# Shaping a nanobody against a NadR/Ttd14 AAA domain

The target is a NadR/Ttd14 AAA domain-containing protein from Chloroflexota, and the sequence used may be a single domain of it. The site lies toward its C-terminal end, where a beta strand runs beside a helix.

Target sequence: MRVVLVGICGSGKTALARRLGRLGYEVRECGQEHSEVPHMWQVISRPDILIYLDASEPVVERRGQRHYVKRHVETQRRRLAHARAHCDLYIMTDDLTESEVLELALKFLSHYVPQKTLHLTDNP

Starting nanobody (VHH): QVQLQESGGGLVQAGGSLTLSCAVSGLTSSINVMGWFRQAPGKEREFVAAINTGDGSTYYTDSVKGRFTISRDNAKNTVFLQMNSLKPEDTAVYYCAAQARPGVYVPGVAEFYDYWGQGTQVTVSS

The two are predicted to dock like this:
Amino acid sequence: MRVVLVGICGSGKTALARRLGRLGYEVRECGQEHSEVPHMWQVISRPDILIYLDASEPVVERRGQRHYVKRHVETQRRRLAHARAHCDLYIMTDDLTESEVLELALKFLSHYVPQKTLHLTDNP
Amino acid sequence: QVQLQESGGGLVQAGGSLTLSCAVSGLTSSINVMGWFRQAPGKEREFVAAINTGDGSTYYTDSVKGRFTISRDNAKNTVFLQMNSLKPEDTAVYYCAAQARPGVYVPGVAEFYDYWGQGTQVTVSS
């Protein structure tokens, strides 16, 4: 079962991917926010589950370079529109810690997918 | 608090159509997803359809895609489920449900819905 993360820069994709990966999930980030091909996430990453992480412009500025955020965020959101319409879980991360984002993702995954896909049975 | 009231259930012949309504009242400003679930006798409750109250995006389970349409009347806080080409397998109690956590959208997972209606029976005869 492949979990794919999309979202604007500064939304926390890399942190979530690392933490889910340590728990044994097959997790990939997809750079959809950098692509003018609207459905790249689908063709290239071929997810079973698509998770969309979002952040507002003020939060992205606080997390990243503050001088150029508004135009970049608008461009990235346009590139992400198809993924936004097809995601299985959307999280606005503005007011959430990394642990709270992980908790939401794990709750979703436990109810969306049988629990046996969650344990590290890949290790004999 | 949020109250949900379904209506429009009934008996219909296979191939027929039916429209369910869900009236939403109370503290509705926090609602970010409205959805429909169903439960047939002896089966687990299953997701049918959902609508994002902000951008109007819709989500459907595969077995109803192309036959059912979820929509919302913005002025009246009413959510509809138009059910076309009904099959005996669609026989179930249909529940309206709402998520009230802005910033988190999980259309297909019942455990993320905070408010539930009492249900309305839909029976599709052969």

Residues are numbered sequentially along each chain, without an antibody numbering scheme. All structures and mutation effects here are inferred by computer modelling, not measured.

The starting binder grips the site with CDR3. Its G103 and Y105 form backbone hydrogen bonds with M92 and Y90 on the target's strand. Its R101, V106, V109, E111 and F112 lie against the helix, among the target's L104, K107, F108 and H111. Every mutation is in the binder, and each candidate is built from, and compared with, the best design so far.

## 1. Y105L/P107E/E111G

What happens when three CDR3 residues change together? Y105 pairs with and rests on the target's Y90, P107 grazes its D88, and E111 lies against its H111.

Predicted affinity is lower, so the starting design stays. L105 keeps both contacts, while G111 trades side-chain packing for a backbone hydrogen bond to the target's K107. E107 brings a negative charge near the target's acidic D88, a possible cost that this candidate does not isolate.

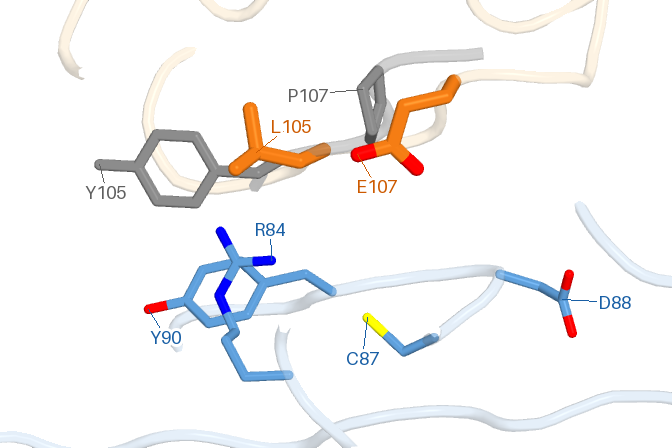
Y105L and P107E near the target's D88 and Y90, with old side chains gray, new ones orange and target residues blue. Dashes in these pictures mark polar contacts in a single prediction; some don't hold up in repeat predictions, and the text doesn't count them.

## 2. V33Q/G108R

Neither V33 in CDR1 nor G108 in CDR3 touches the target steadily. What does replacing them do?

Predicted affinity is higher, and both mutations carry forward. R108 forms a salt bridge with the target's D88, and the binder's V109 now packs against the target's Y112. Since Q33 still makes no steady contact, the charge pair is the likelier explanation.

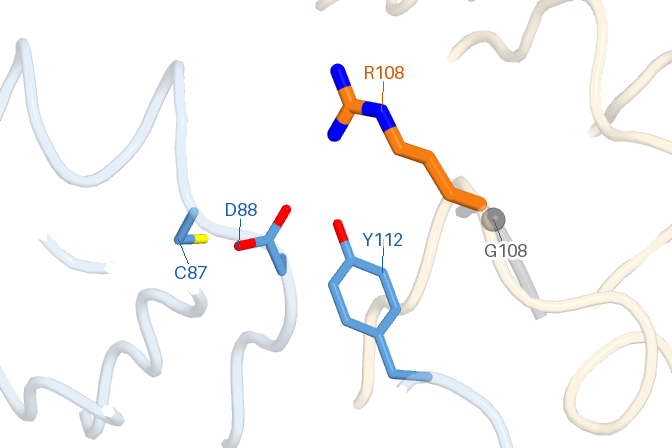
G108R beside the target's C87, D88 and Y112.

## 3. F112P

The binder's F112, in CDR3, sits against the target's K107 and F108. Can proline take its place?

Predicted affinity is far lower, and no reliable pose emerges. Proline removes the aromatic ring and constrains the backbone, either of which could unsettle the loop.

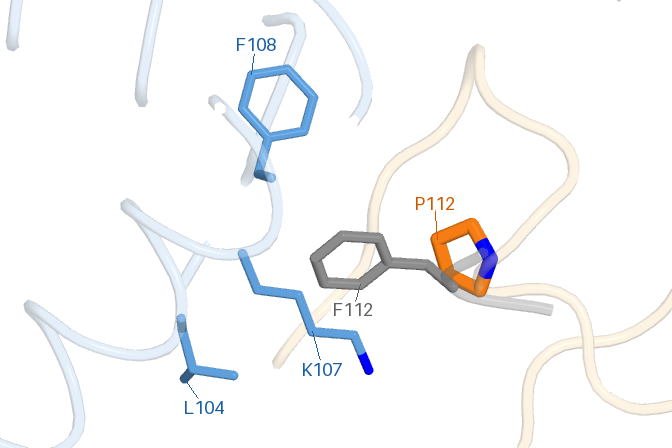
F112P with the target's L104, K107 and F108.

## 4. V106A

V106, in CDR3, touches the target's F108. What follows from trimming it to alanine?

This gives higher predicted affinity and becomes the best design so far. A106 still reaches F108, and contacts appear elsewhere. The binder's F112 meets the target's L89, its Y59 hydrogen-bonds to the backbone of the target's A85, and its E111 makes a backbone hydrogen bond to the target's K107. A smaller side chain probably lets the loop settle closer.

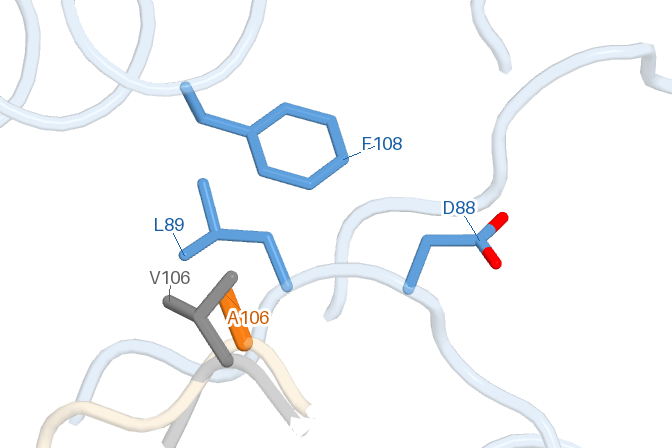
V106A near the target's D88, L89 and F108.

## 5. P107V/F112Y

P107 now rests on the target's D88, and F112 on its L89, K107 and F108. How do valine and tyrosine compare?

The pair has much lower predicted affinity. Yet both keep their packing and add hydrogen bonds, V107 to the backbone of the target's D88 and Y112 to that of its L104. The binder's E111 loses its bond to K107, but the contacts hardly explain so large a drop.

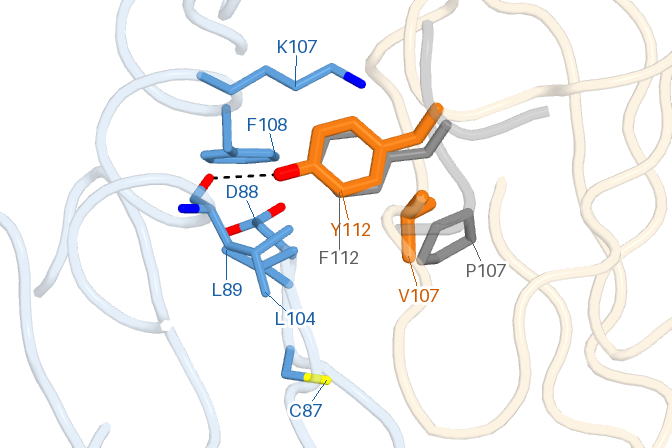
F112Y and P107V with the target's D88, L89, L104, K107 and F108.

## 6. Y59Q/A106V

Y59, in CDR2, bonds to the backbone of the target's A85 and leans on its H86, while A106 touches its F108. What if glutamine arrives at 59 as valine returns to 106?

Predicted affinity comes out lower. Q59 bonds to the backbones of A85 and C87 but leaves H86. Two contacts that came with alanine vanish: binder E111 to target K107, and binder F112 to target L89. That points toward valine's bulk, though glutamine may contribute.

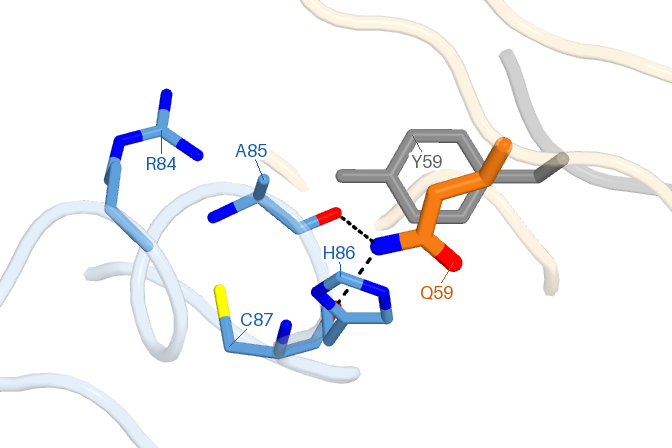
Y59Q beside the target's A85, H86 and C87.

## 7. F112I

Can another hydrophobic side chain cover the target's L89, K107 and F108 as F112 does?

With isoleucine, predicted affinity is far lower. Of those three, I112 reaches only F108. The binder's A106 picks up L89, but its Y59 and E111 lose their bonds to the target's A85 and K107. A branched chain apparently cannot span the patch like a flat ring.

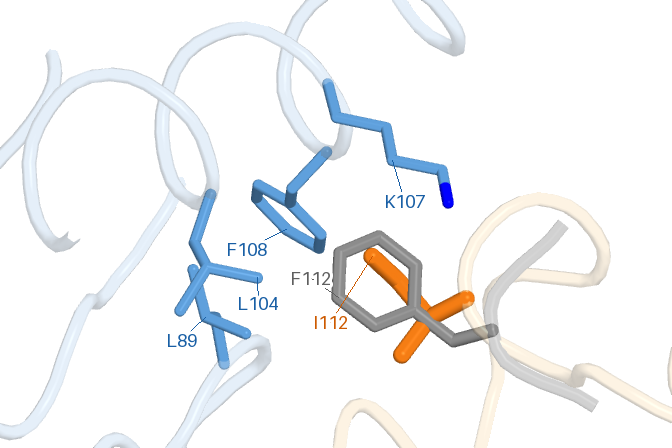
F112I with the target's L89, L104, K107 and F108.

## 8. G103I/A106I

G103 pairs backbones with the target's M92, and A106 touches its F108. What does isoleucine do at both of these CDR3 positions?

Predicted affinity is much lower, with no dependable pose. Crowding at either position could prevent the loop from lying along the strand, and the two effects cannot be separated.

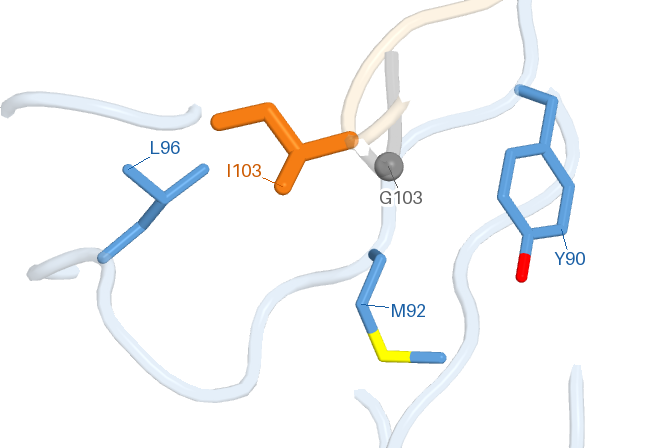
G103I near the target's Y90, M92 and L96.

## 9. Y105H/F112K

Y105 lies along the target's Y90, and F112 covers its L89, K107 and F108. How do histidine and lysine fare there?

The model finds no convincing pose, and predicted affinity is far lower. Lysine is the stronger suspect, since it puts a positive charge on a mostly nonpolar patch beside the target's own K107. Histidine's share is unknown.

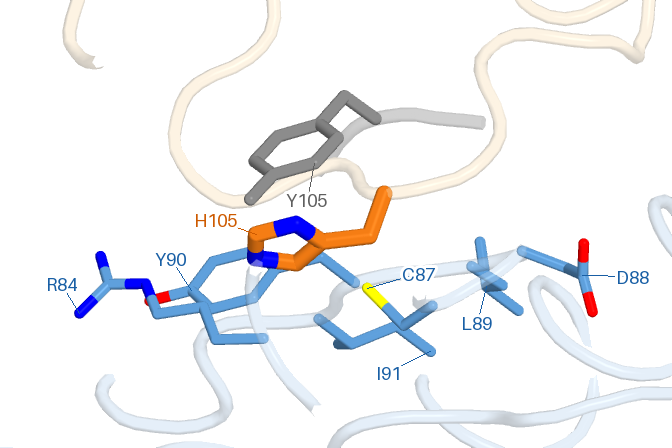
Y105H, laid onto the earlier design's pose, beside the target's R84 and C87 through I91.

## 10. S57I/Y105R/E111T

S57, in CDR2, brushes the target's A85, and Y105 pairs with and packs against its Y90. E111 hydrogen-bonds to its K107 and H111 and also rests on H111. What comes of changing all three?

Predicted affinity is about the same, and the best design so far stands. I57 packs against A85, and R105 holds both Y90 contacts despite approaching the target's positively charged R84. T111 keeps only the backbone bond to K107, and the binder's Y59 loses its bond to A85. Gains and losses may cancel.

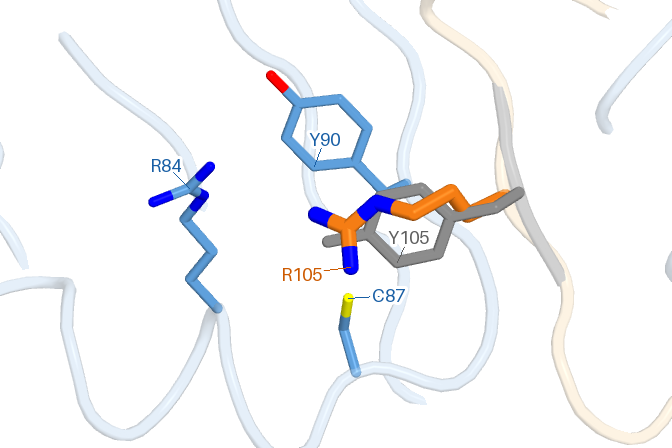
Y105R with the target's R84, C87 and Y90.

## 11. Y59R

What does arginine make of Y59's contacts with the target's A85 and H86?

Predicted affinity is essentially unchanged, so tyrosine stays. R59 preserves both contacts and adds a hydrogen bond to the backbone of the target's C87. This position seems to accept more than one long side chain able to donate hydrogen bonds, and the extra bond brings no evident gain.

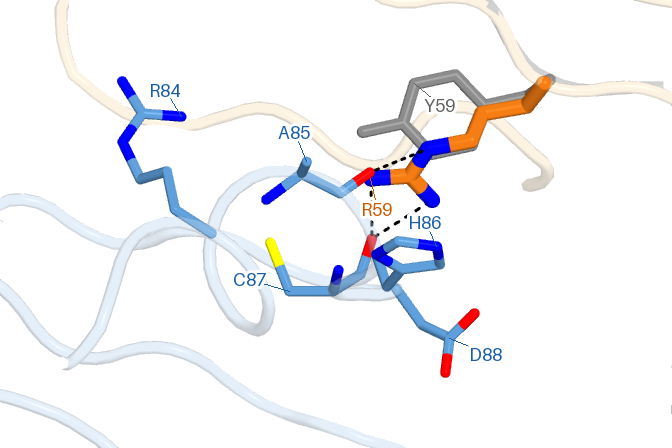
Y59R beside the target's A85, H86, C87 and D88.

## 12. G103S/A106L

How do serine and leucine serve where G103 pairs with the target's M92 and A106 meets its F108?

Far lower predicted affinity results, without a trustworthy pose. As in candidate 8, both positions grow together. Leucine may be too large, or position 103 may need glycine's backbone freedom.

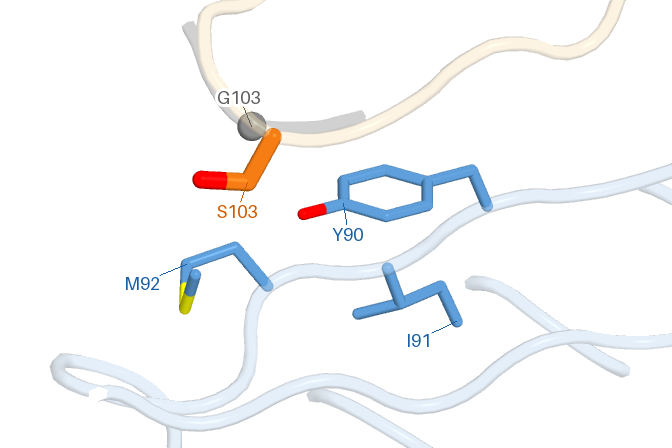
G103S, laid onto the earlier design's pose, near the target's Y90, I91 and M92.

## 13. V109Y/F112T

V109, in CDR3, touches the target's F108 and Y112, while the binder's F112 covers the target's L89, K107 and F108. What if the aromatic ring sits at 109 instead?

Predicted affinity is much lower. The pose shifts, with Y109 keeping valine's contacts and also bonding to and packing against the target's D88. T112 merely grazes the target's Y112, and the binder's Y59, R101 and E111 all lose contacts. The new ring apparently cannot make up for the missing one.

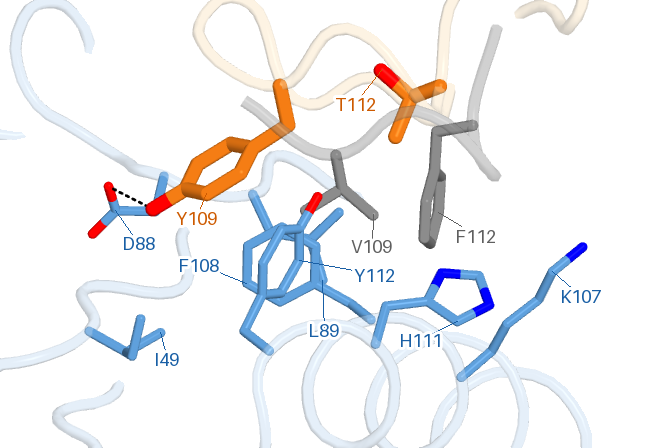
V109Y and F112T with the target's D88, L89, K107, F108, H111 and Y112.

## 14. Y105F/A106P

Y105 follows the target's Y90, and A106 touches its F108. What do phenylalanine and proline bring to this stretch?

They leave predicted affinity far lower. F105 keeps both Y90 contacts, and P106 touches the target's L89 as well as F108. However, the binder's F112 loses L89, and its Y59 loses the bond to the target's A85. Proline may distort the loop, though it is not tested alone.

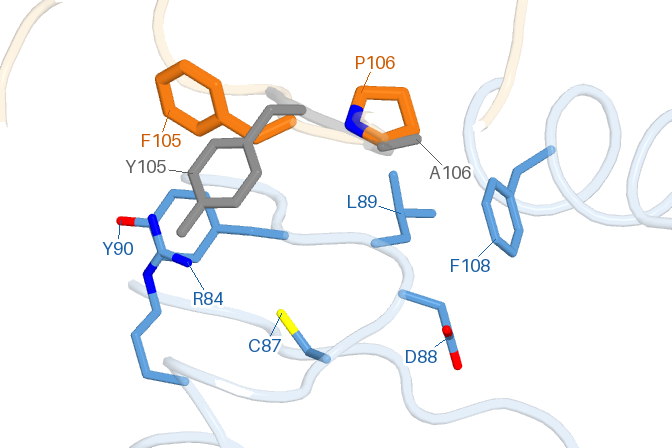
Y105F and A106P near the target's D88, L89, Y90 and F108.

## 15. Q33V/Y105T/E111T

Q33 has no steady contact, Y105 pairs with and packs against the target's Y90, and E111 engages its K107 and H111. What happens with valine back at 33 and threonine at the other two?

Predicted affinity is higher, and all three mutations are kept. V33 stays clear of the target, while T105 and T111 retain only their backbone bonds, to Y90 and K107. The contacts do not explain the gain. Threonine favors extended backbones and might steady the strand pairing, but no single mutation can be credited.

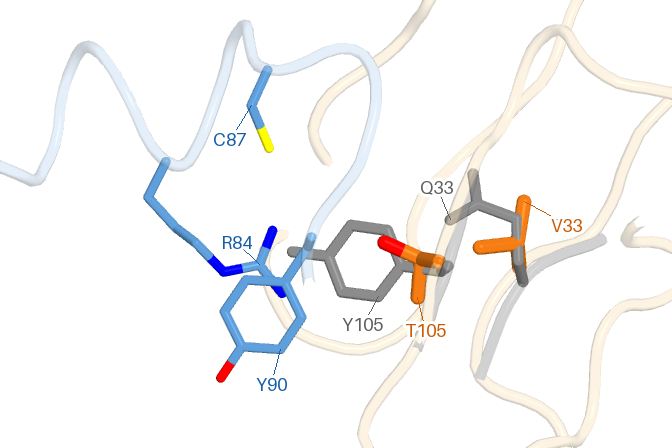
Y105T and Q33V, with the target's R84, C87 and Y90.

## 16. F112L

In this new background, F112 still covers the target's L89, K107 and F108. Can leucine do the same?

Predicted affinity is far lower. L112 keeps K107 and F108 but misses L89. Although the binder's V109 gains the target's Y112, its S57 and Y59 lose contacts with the target's A85 and C87. Phenylalanine's reach may help seat CDR2 as well as CDR3.

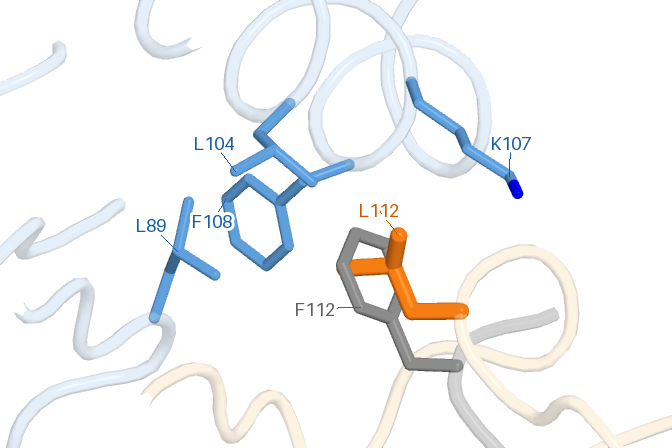
F112L with the target's L89, L104, K107 and F108.

## 17. N52Y/V109E/F112Y

N52, in CDR2, skims the target's R84. V109 touches the target's F108 and H111, and F112 spans its L89, K107 and F108. How do two tyrosines and a glutamate fit?

The combination has much lower predicted affinity. Y52 packs against and hydrogen-bonds to R84, and E109 touches F108 and bonds to the target's Y112. But the binder's Y112 holds only F108, its T111 loses the bond to K107, and its R101 leaves the target's L104 and sits near the like-charged K107. A loosened grip on the helix probably outweighs the new contacts.

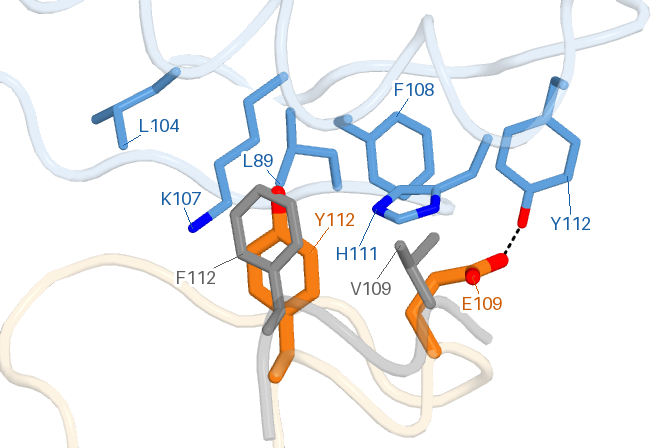
F112Y and V109E with the target's L89, L104, K107, F108, H111 and Y112.

## What this target wants from a binder

The best design overall is candidate 15, which differs from the start by Y105T/V106A/G108R/E111T. Its predicted affinity is far higher than the starting design's, and its interface is modelled with confidence.

Final sequence: QVQLQESGGGLVQAGGSLTLSCAVSGLTSSINVMGWFRQAPGKEREFVAAINTGDGSTYYTDSVKGRFTISRDNAKNTVFLQMNSLKPEDTAVYYCAAQARPGVTAPRVATFYDYWGQGTQVTVSS

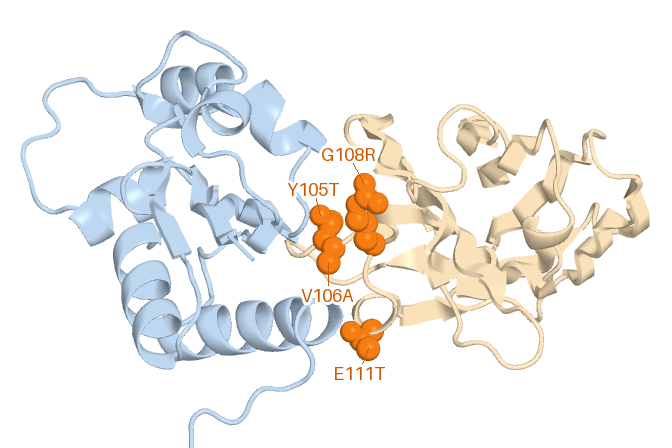
The final complex, with the target pale blue, the binder pale orange and side chains that differ from the start as orange spheres.

The predictions favor a CDR3 that pairs with the target's strand while covering the neighboring helix. Binder positions 103 and 105 supply backbone bonds to the target's M92 and Y90. Glycine is the safe choice at 103, although its replacements are never tested alone, and 105 needs no aromatic ring.

At binder position 112, the predictions favor phenylalanine, spanning the target's L89, K107 and F108. Every candidate that replaces it fares far worse, including the single changes to proline, isoleucine and leucine. Position 106 does best small, with alanine against the target's F108, and arginine at 108 suits the target's D88.

Around this core, the binder's R101 and V104 rest on the target's L104, its V109 touches the target's F108 and H111, and its T111 bonds through the backbone to the target's K107. In CDR2, S57 and Y59 hold the target's A85 to C87, with arginine tolerated at 59.

The predictions argue against losing phenylalanine at binder position 112, adding bulk or proline at 106, and, less certainly, placing an acid near the target's D88. New hydrogen bonds at the rim do not rescue candidates that disturb the packing on the helix.